# Substitutions in a helical minibinder against the methyltransferase PhcB

The starting design is a 64-residue minibinder with three helices, and modelling cannot say with confidence how it sits on its target. That target is PhcB, an S-adenosyl-L-methionine (SAM)-dependent methyltransferase from Betaproteobacteria.

Target sequence: MMHTGISAPSPWVARWAHLLRPGARVLDLACGSGRHAAWLAARGHAVLAVDRDAEAIAGLPAGVTGRVADLEQGAWPLAGEAPFDAIVVTNYLHRPLWPHLAAALAPGGVWIYETFAAGNETVGKPSRPDFLLRPGELLEVARQYGLRVVAYEDGLVEVPKTAFMQRICAVREAAAGADAPAPARYRLDA

Starting binder: LDLFALYYSQLSKRQQEAAYRELKKQIKETKAEIKRKGATQMREQKLYELEQEFFAVARELRRQ

Co-folded model of the target and the binder:
């Protein structure tokens, strides 16, 4: 079992987690060590963590549901799952998953995504275009699937380690349309 | 706001030192795995995440 010191969530995930309803059903996609899954489960959420690495899944703490699956081969492995109140993806990019992730997000669901962006090839790895978001790409994806963007970043971080990153927090708003008296207001400070 | 710095600043020095040692070990193991099995998106991203935390805890230890 990984020791708790390396289980700290990314600052982006921690910043936007307050948007999740109490006891939310959360997908941690390509979870790696499961640091977000563990952190969110400790906050009372029901987390499904998915990764191809069976050892990583076996190491997840009690309270996190783990699933070994190859997200890049074959059918969408989560087709039978109920929709999620939140989907968390960090440091992972496989564009064929976009339609599946959009379909898996419940009404009112929160999408928290961050990964490497164009420019990163100048400062480190990943450097392949396949693994780097194009400028504005997460905004385009959110617009394509009708998600309300709450926060978005696209740029260079230097601390603690230099990288070009793109980050988004977006919501699939429940049936708001013409019947809504005012747009939803999301707290930007937690 | 650097939440890794905030997180590690709330740990005792002993806990910070333990985290430092464990992160260093896992970075070494991950680099060896990449060399042995080849780089993949997930292996490289795991290394980035470990290094991000390692640099943060190392900075907190230096402040002591």
């Amino acid at each position: 079992m990984m020791h708790t010191g390396i289980s700290a969530p990314s600052p982006w995930v921690a910043r936007w987690a307050h948007l999740l309803r109490p006891g939310a059903r959360v997908l941690d996609l390509a979870c790696g060590s499961g640091r977000h899954a563990a952190w969110l489960a400790a906050r009372g959420h029901a987390v499904l963590a998915v990764d191809r690495d069976a050892e990583a899944i076996a190491g997840l703490p009690a309270g996190v549901t783990g699933r070994v699956a190859d997200l890049e081969q074959g059918a969408w492995p989560l087709a039978g799952e109920a929709p999620f109140d939140a989907i968390v993806v960090t440091n992972y990019l496989h564009r064929p998953l976009w339609p599946h992730l959009a379909a898996a997000l419940a009404p009112g669901g929160v999408w928290i995504y961050e990964t490497f962006a164009a420019g990163n090839e100048t400062v480190g790895k990943p450097s392949r275009p396949d693994f780097l978001l194009r400028p504005g790409e997460l905004l385009e994806v959110a617009r394509q699937y009708g998600l309300r963007v709450v926060a978005y970043e696209d740029g260079l971080v230097e601390v603690p380690k230099t990288a070009f990153m793109q980050r988004i927090c977006a919501v699939r708003e429940a049936a708001a349309g013409a019947d809504a008296p005012a747009p939803a207001r999301y707290r930007l400070d937690a | 706001l650097d939440l890794f710095a905030l997180y590690y600043s709330q740990l005792s020095k002993r806990q910070q030192e333990a985290a430092y040692r464990e992160l260093k070990k896992q970075i070494k193991e991950t680099k060896a795995e990449i060399k042995r099995k080849g780089a993949t998106q997930m292996r490289e991203q795991k290394l980035y995440e470990l290094e991000q935390e390692f640099f943060a805890v190392a900075r907190e230890l230096r402040r002591q």

All structures and changes in binding here come from computation, not from experiment. Each trial alters the running best, initially the starting design, and is compared with it.

## Trial 1: Gln41Phe

An aromatic ring replaces the amide of Gln41, in the binder's third helix, whose partners on the target are uncertain. The variant comes out behind in the prediction. It has no reliable placement either, so contacts cannot explain the loss.

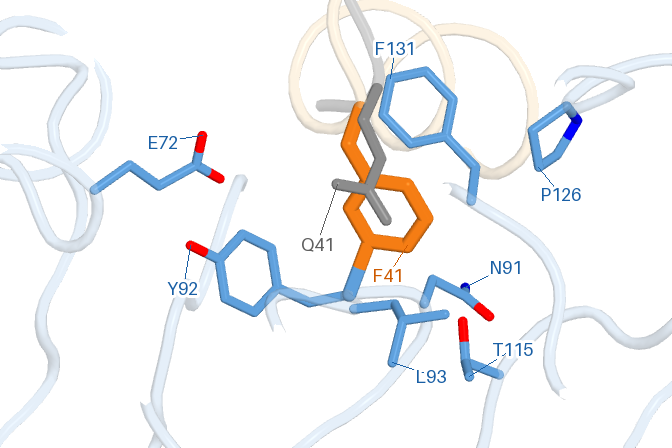
Gln41Phe, with the old side chain in gray, the new one in orange and target residues including Tyr92, Leu93 and Phe131 in blue. Each close-up shows one of several predicted models, with close polar atoms joined by dashes; the description keeps to bonds found in a majority of the models.

## Trial 2: Phe4Tyr

This substitution adds a hydroxyl to Phe4, a first-helix residue with no assignable contacts. The result is expected to be a weaker binder. Its position on the target remains unresolved, as does the cause.

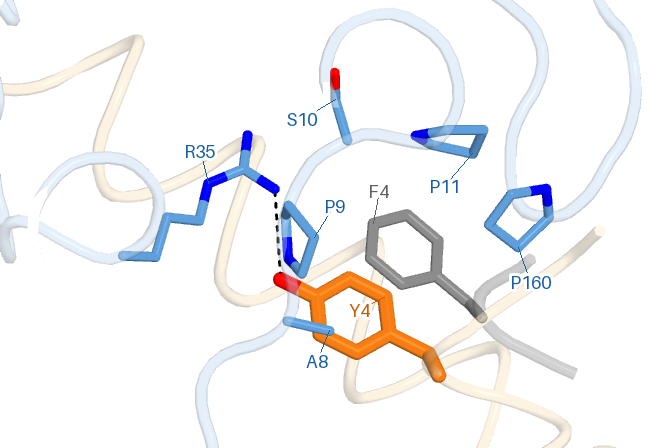
Phe4Tyr, shown with target Ala8, Pro11 and Pro160.

## Trial 3: Glu49Thr

In the third helix, Glu49, whose partners are also unclear, becomes a short, neutral threonine. The prediction puts this variant behind, again without a dependable pose. Threonine's branched side chain tends to suit helices poorly, which may contribute.

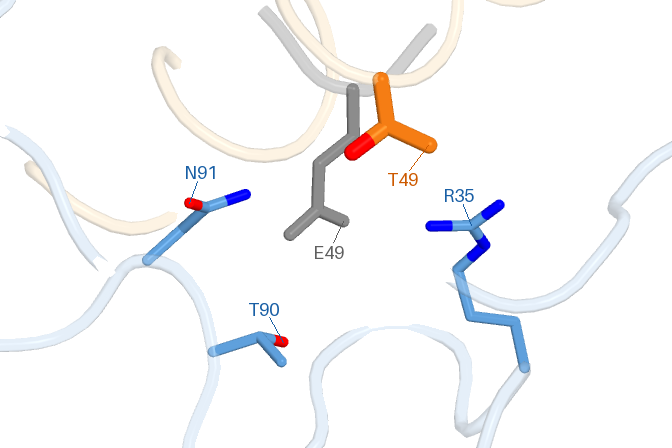
Glu49Thr, shown with target Arg35, Thr90 and Asn91.

## Trial 4: Leu1Trp, Glu22Thr and Glu49Tyr

The binder's N-terminal leucine becomes tryptophan, Glu22 in the second helix becomes threonine, and Glu49 becomes tyrosine. None of the old residues has trustworthy contacts. Together the substitutions are expected to give a weaker binder. Docking stays ambiguous, and no single change can be blamed.

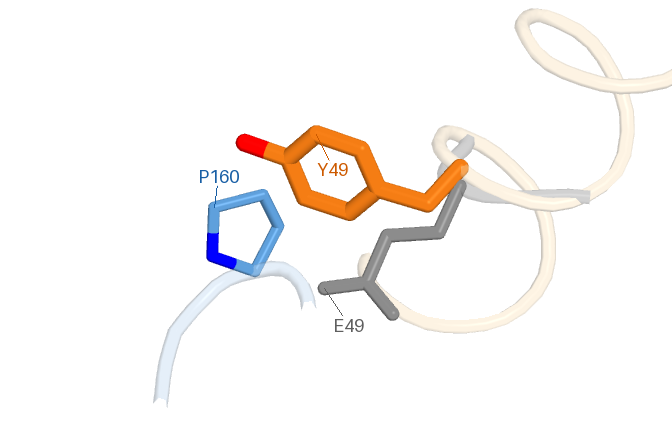
Glu49Tyr with target Pro160, the old binder overlaid on the new pose.

## Trial 5: Gln41Ile

Binder Gln41, still without defined partners, changes to a branched, nonpolar isoleucine. This comes out behind in the prediction, with no settled pose to show why. The starting design remains the running best.

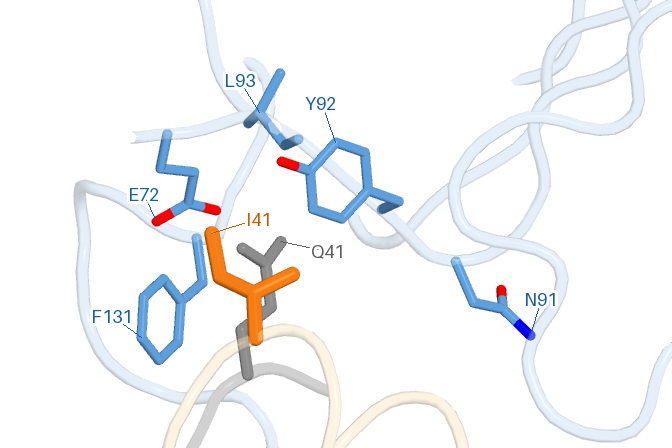
Gln41Ile, shown with target Asn91, Tyr92, Leu93 and Phe131.

## Trial 6: Glu53Lys

This substitution reverses the charge of Glu53, a third-helix residue whose target neighbours are undetermined. A weaker binder is expected. Since the variant cannot be placed reliably, the loss cannot be traced to a particular charge pair.

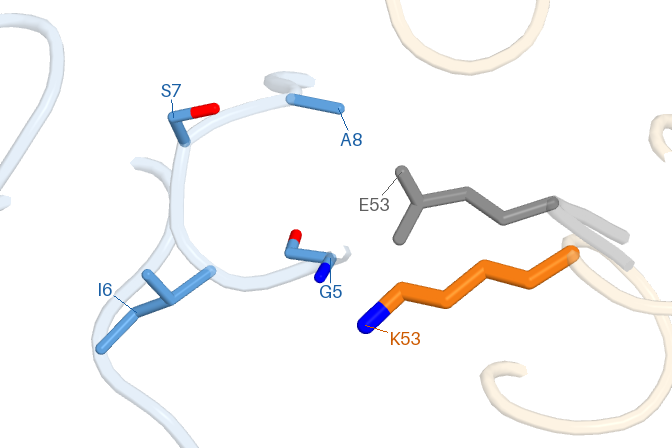
Glu53Lys, shown with target Gly5, Ile6, Ser7 and Ala8.

## Trial 7: Tyr48Phe

Tyr48, in the third helix and likewise without reliable contacts, loses its hydroxyl. The variant comes out far ahead in the prediction, and Tyr48Phe is carried forward.

The binder now has a well-defined pose, with Phe48 against target Phe116, Lys161 and Ala163. An aromatic ring, a lysine's carbon chain and a methyl group offer a largely nonpolar surface. Burying a hydroxyl there would probably strip it of water without supplying a good hydrogen-bond partner, a cost that phenylalanine avoids.

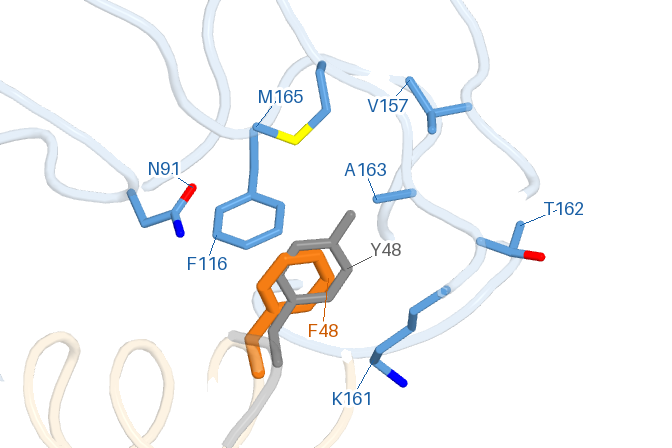
Tyr48Phe, shown with target Phe116, Lys161 and Ala163.

## Trial 8: Glu44Gln

One helical turn from Phe48, binder Glu44 rests against target Lys125. Glutamine keeps its shape but removes its charge. This is expected to be a much weaker binder, and the pose becomes uncertain again. Although Glu44 is not modelled as forming a salt bridge, attraction to the lysine may help orient the helix.

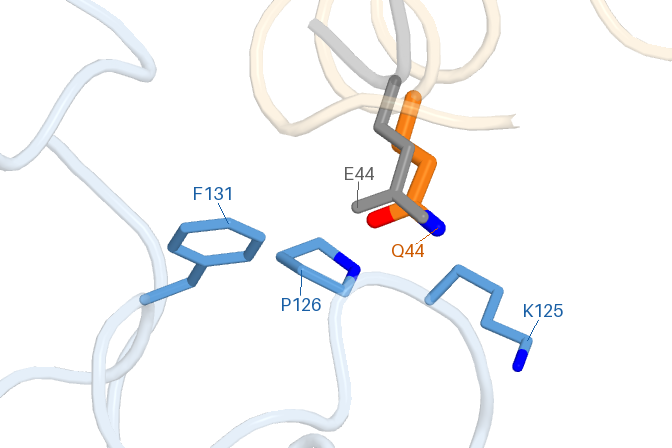
Glu44Gln, shown with target Lys125, Pro126 and Phe131.

## Trial 9: Ala19Met

Ala19, in the second helix, makes no consistent contact with the target. Lengthening it to methionine puts the design ahead in the prediction, so Ala19Met joins the running best.

Met19 only grazes target Thr4. Elsewhere, binder Phe4 gains contact with target Pro11 and binder Tyr7 with target Ala8 and Pro9, while binder Glu53 leaves target Ile6. The benefit may therefore be indirect, through better seating of the first helix on the target's N-terminal stretch.

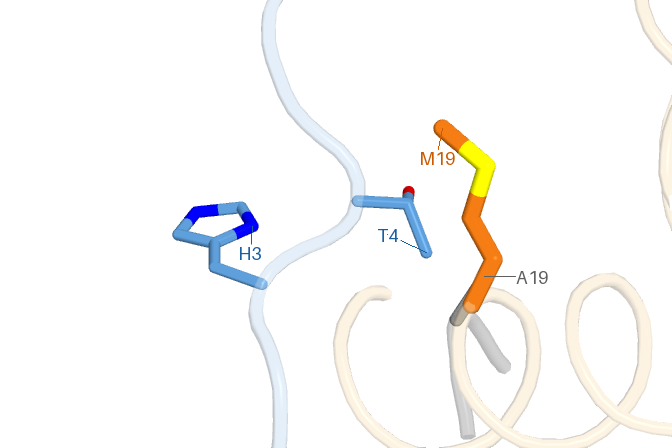
Ala19Met, shown with target His3 and Thr4.

## Trial 10: Gln45Lys

Gln45, in the third helix, hydrogen-bonds to the backbone of target Thr90 and lies against Asn91. With lysine here, the design is expected to be a stronger binder and becomes the running best.

Lys45 keeps those contacts and adds hydrogen bonds to the target's Ala30 backbone and Thr90 side chain. Its ammonium group can donate in several directions from the end of a flexible chain, which probably suits this cluster of oxygen atoms.

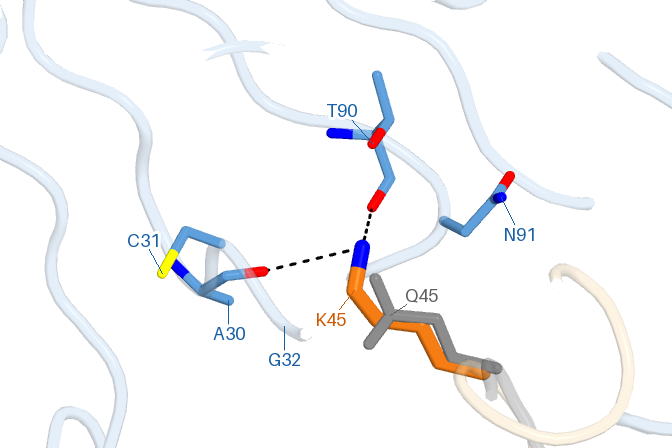
Gln45Lys, shown with target Ala30, Thr90 and Asn91.

## Trial 11: Gln41Glu, Lys45Tyr and Phe55Lys

All three substitutions fall in the third helix. Gln41, which touches target Tyr92 and Phe131 and hydrogen-bonds to the Leu93 backbone, becomes glutamate. Lys45, bonded to target Ala30 and Thr90, becomes tyrosine. Phe55, lying on target Pro160 and Lys161, becomes lysine.

In the prediction, the combination falls far behind and loses its defined pose. Glutamate lacks the amide's donor group, tyrosine cannot reproduce the ammonium's bonding, and Lys55 could repel target Lys161. Any of these might matter, but the trial cannot separate them.

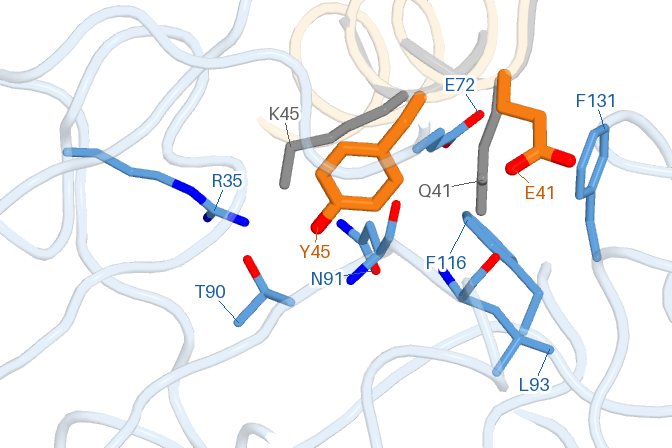
Gln41Glu and Lys45Tyr with target Thr90, Asn91, Leu93 and Phe131, the variant overlaid on the earlier design's pose.

## Trial 12: Phe4Tyr

The hydroxyl is added again, now with binder Phe4 sitting against target Ala8, Pro11 and Pro160. The variant comes out about level in the prediction, so phenylalanine stays. Tyr4 touches the same residues, suggesting that the ring does the work in this pose. The same substitution fares worse in the starting design, so its effect appears to depend on the background.

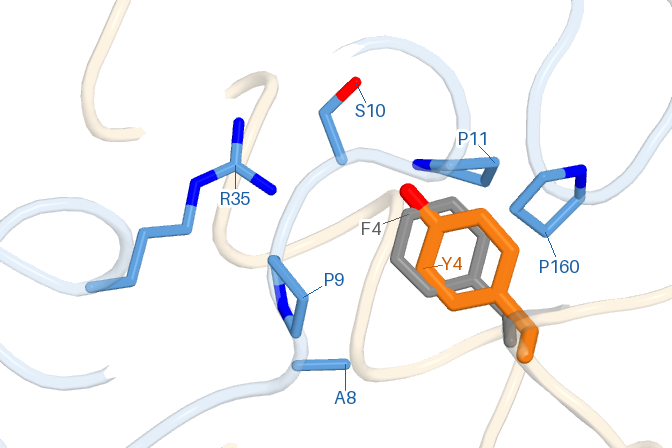
Phe4Tyr, shown with target Ala8, Pro9, Pro11 and Pro160.

## Trial 13: Asp2Leu

Asp2, in the binder's N-terminal loop, has no lasting target contact and is replaced by leucine. Predicted binding is essentially unchanged, and the substitution is not kept. Leu2 merely brushes target Val159, probably burying too little surface to matter.

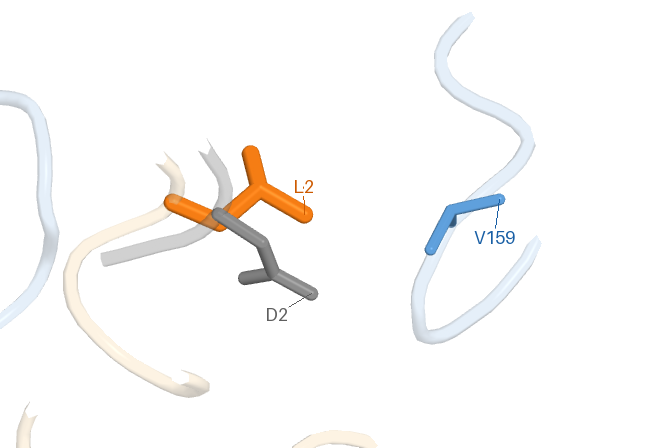
Asp2Leu, shown with target Val159.

## Trial 14: Glu51Trp

Glu51, in the third helix, lies along target Lys161 and forms a salt bridge with it. With tryptophan instead, the design comes out roughly even in the prediction, and Glu51 stays. Trp51 still touches the lysine, so its broad ring may compensate for the lost charge pair.

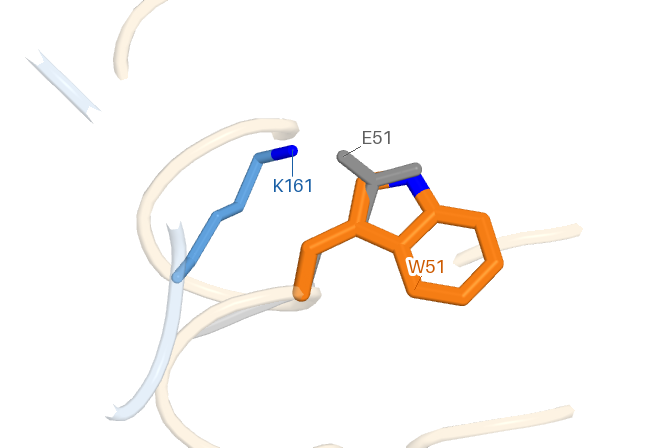
Glu51Trp, shown with target Lys161.

## Trial 15: Gln41Tyr

Tyrosine replaces binder Gln41, which sits against target Tyr92 and Phe131 and bonds to the Leu93 backbone. A much weaker binder is expected.

Tyr41 retains those interactions, adds packing on target Asn91 and Leu93, and hydrogen-bonds to Thr115. However, binder Met42 loses contact with target Ala30, and binder Lys45 loses its bond to the target's Thr90 side chain. The larger ring may nudge the helix out of place, so that local gains come at its neighbours' expense.

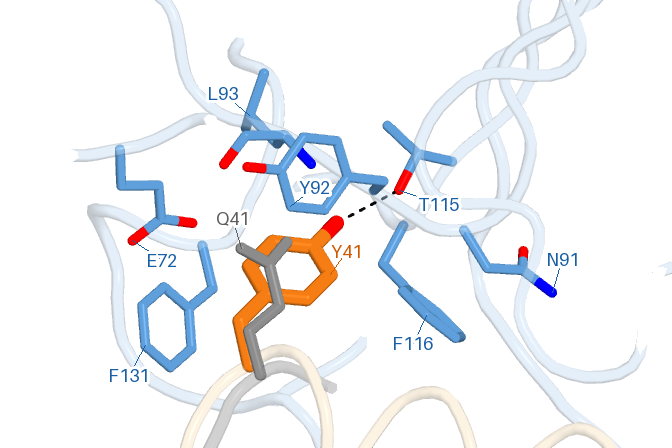
Gln41Tyr, shown with target Asn91, Tyr92, Leu93, Thr115 and Phe131.

## Trial 16: Leu3Gly, Tyr7Phe and Gln16Leu

In the first helix, Leu3, which touches target Pro11, becomes glycine, and Tyr7, which rests on target Ala8 and Pro9, becomes phenylalanine. Gln16, in the second helix and without a regular target partner, becomes leucine. The variant comes out ahead in the prediction, and all three substitutions are kept.

Phe7 extends its contacts to target Ile6 and Ser7, Gly3 hardly reaches Pro11, and Leu16 stays off the interface. Binder Arg59 also loses contact with target Val159. Broader packing by Phe7 is a plausible source of the gain, but no variant isolates it.

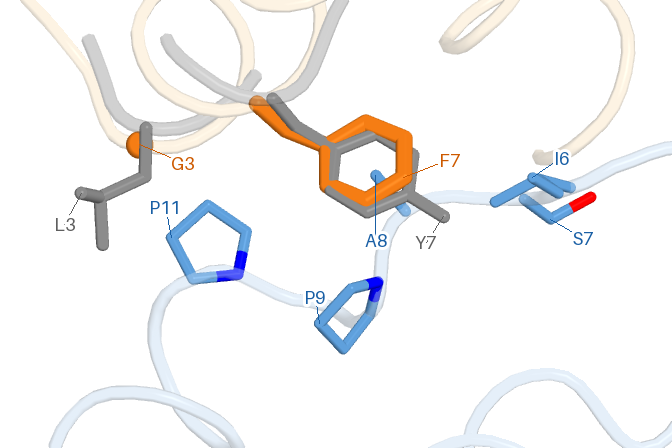
Tyr7Phe and Leu3Gly, shown with target Ile6, Ser7, Ala8, Pro9 and Pro11.

## The final design and what PhcB wants from a binder

The best design overall carries Leu3Gly, Tyr7Phe, Gln16Leu, Ala19Met, Gln45Lys and Tyr48Phe. It is expected to be a much stronger binder than the start, and its interface is modelled with confidence.

Final binder: LDGFALFYSQLSKRQLEAMYRELKKQIKETKAEIKRKGATQMREKKLFELEQEFFAVARELRRQ

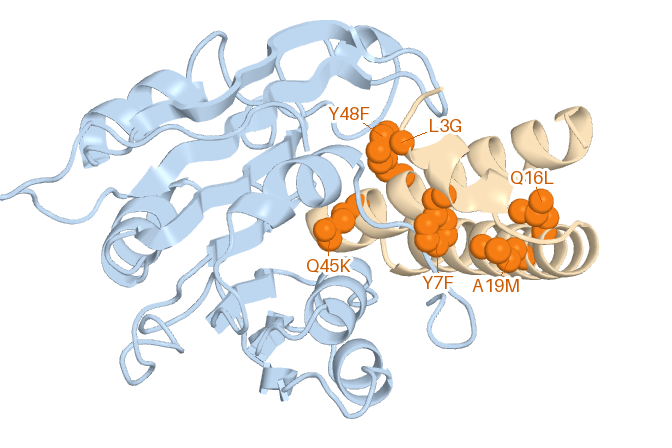
The final complex, with the target in pale blue, the binder in pale orange and side chains that differ from the start as orange spheres.

The predictions favor an interface carried mainly by the binder's third helix. They prefer phenylalanine over tyrosine at 48, against target Phe116, Lys161 and Ala163. Nearby, they favor a negative charge at 44, beside target Lys125, and lysine at 45, donating hydrogen bonds to target Ala30 and Thr90. At 41, glutamine bonds to the target's Leu93 backbone and outperforms every replacement tried.

Further along, binder Glu49 pairs with target Arg35, binder Glu53 bonds to target Ser7, and binder Phe55 covers target Pro160 and Lys161. The evidence for these is thinner, coming from uncertain poses or combined substitutions. On the first helix, the models place aromatic rings at 4, 7 and 8 against the target's N-terminal stretch, and they also favor methionine at 19. Positions 2 and 51 tolerate the replacements tried.

The predictions argue against aromatic or branched nonpolar residues at 41, neutralizing 44, a ring hydroxyl at 48, and giving up the acids at 49 and 53.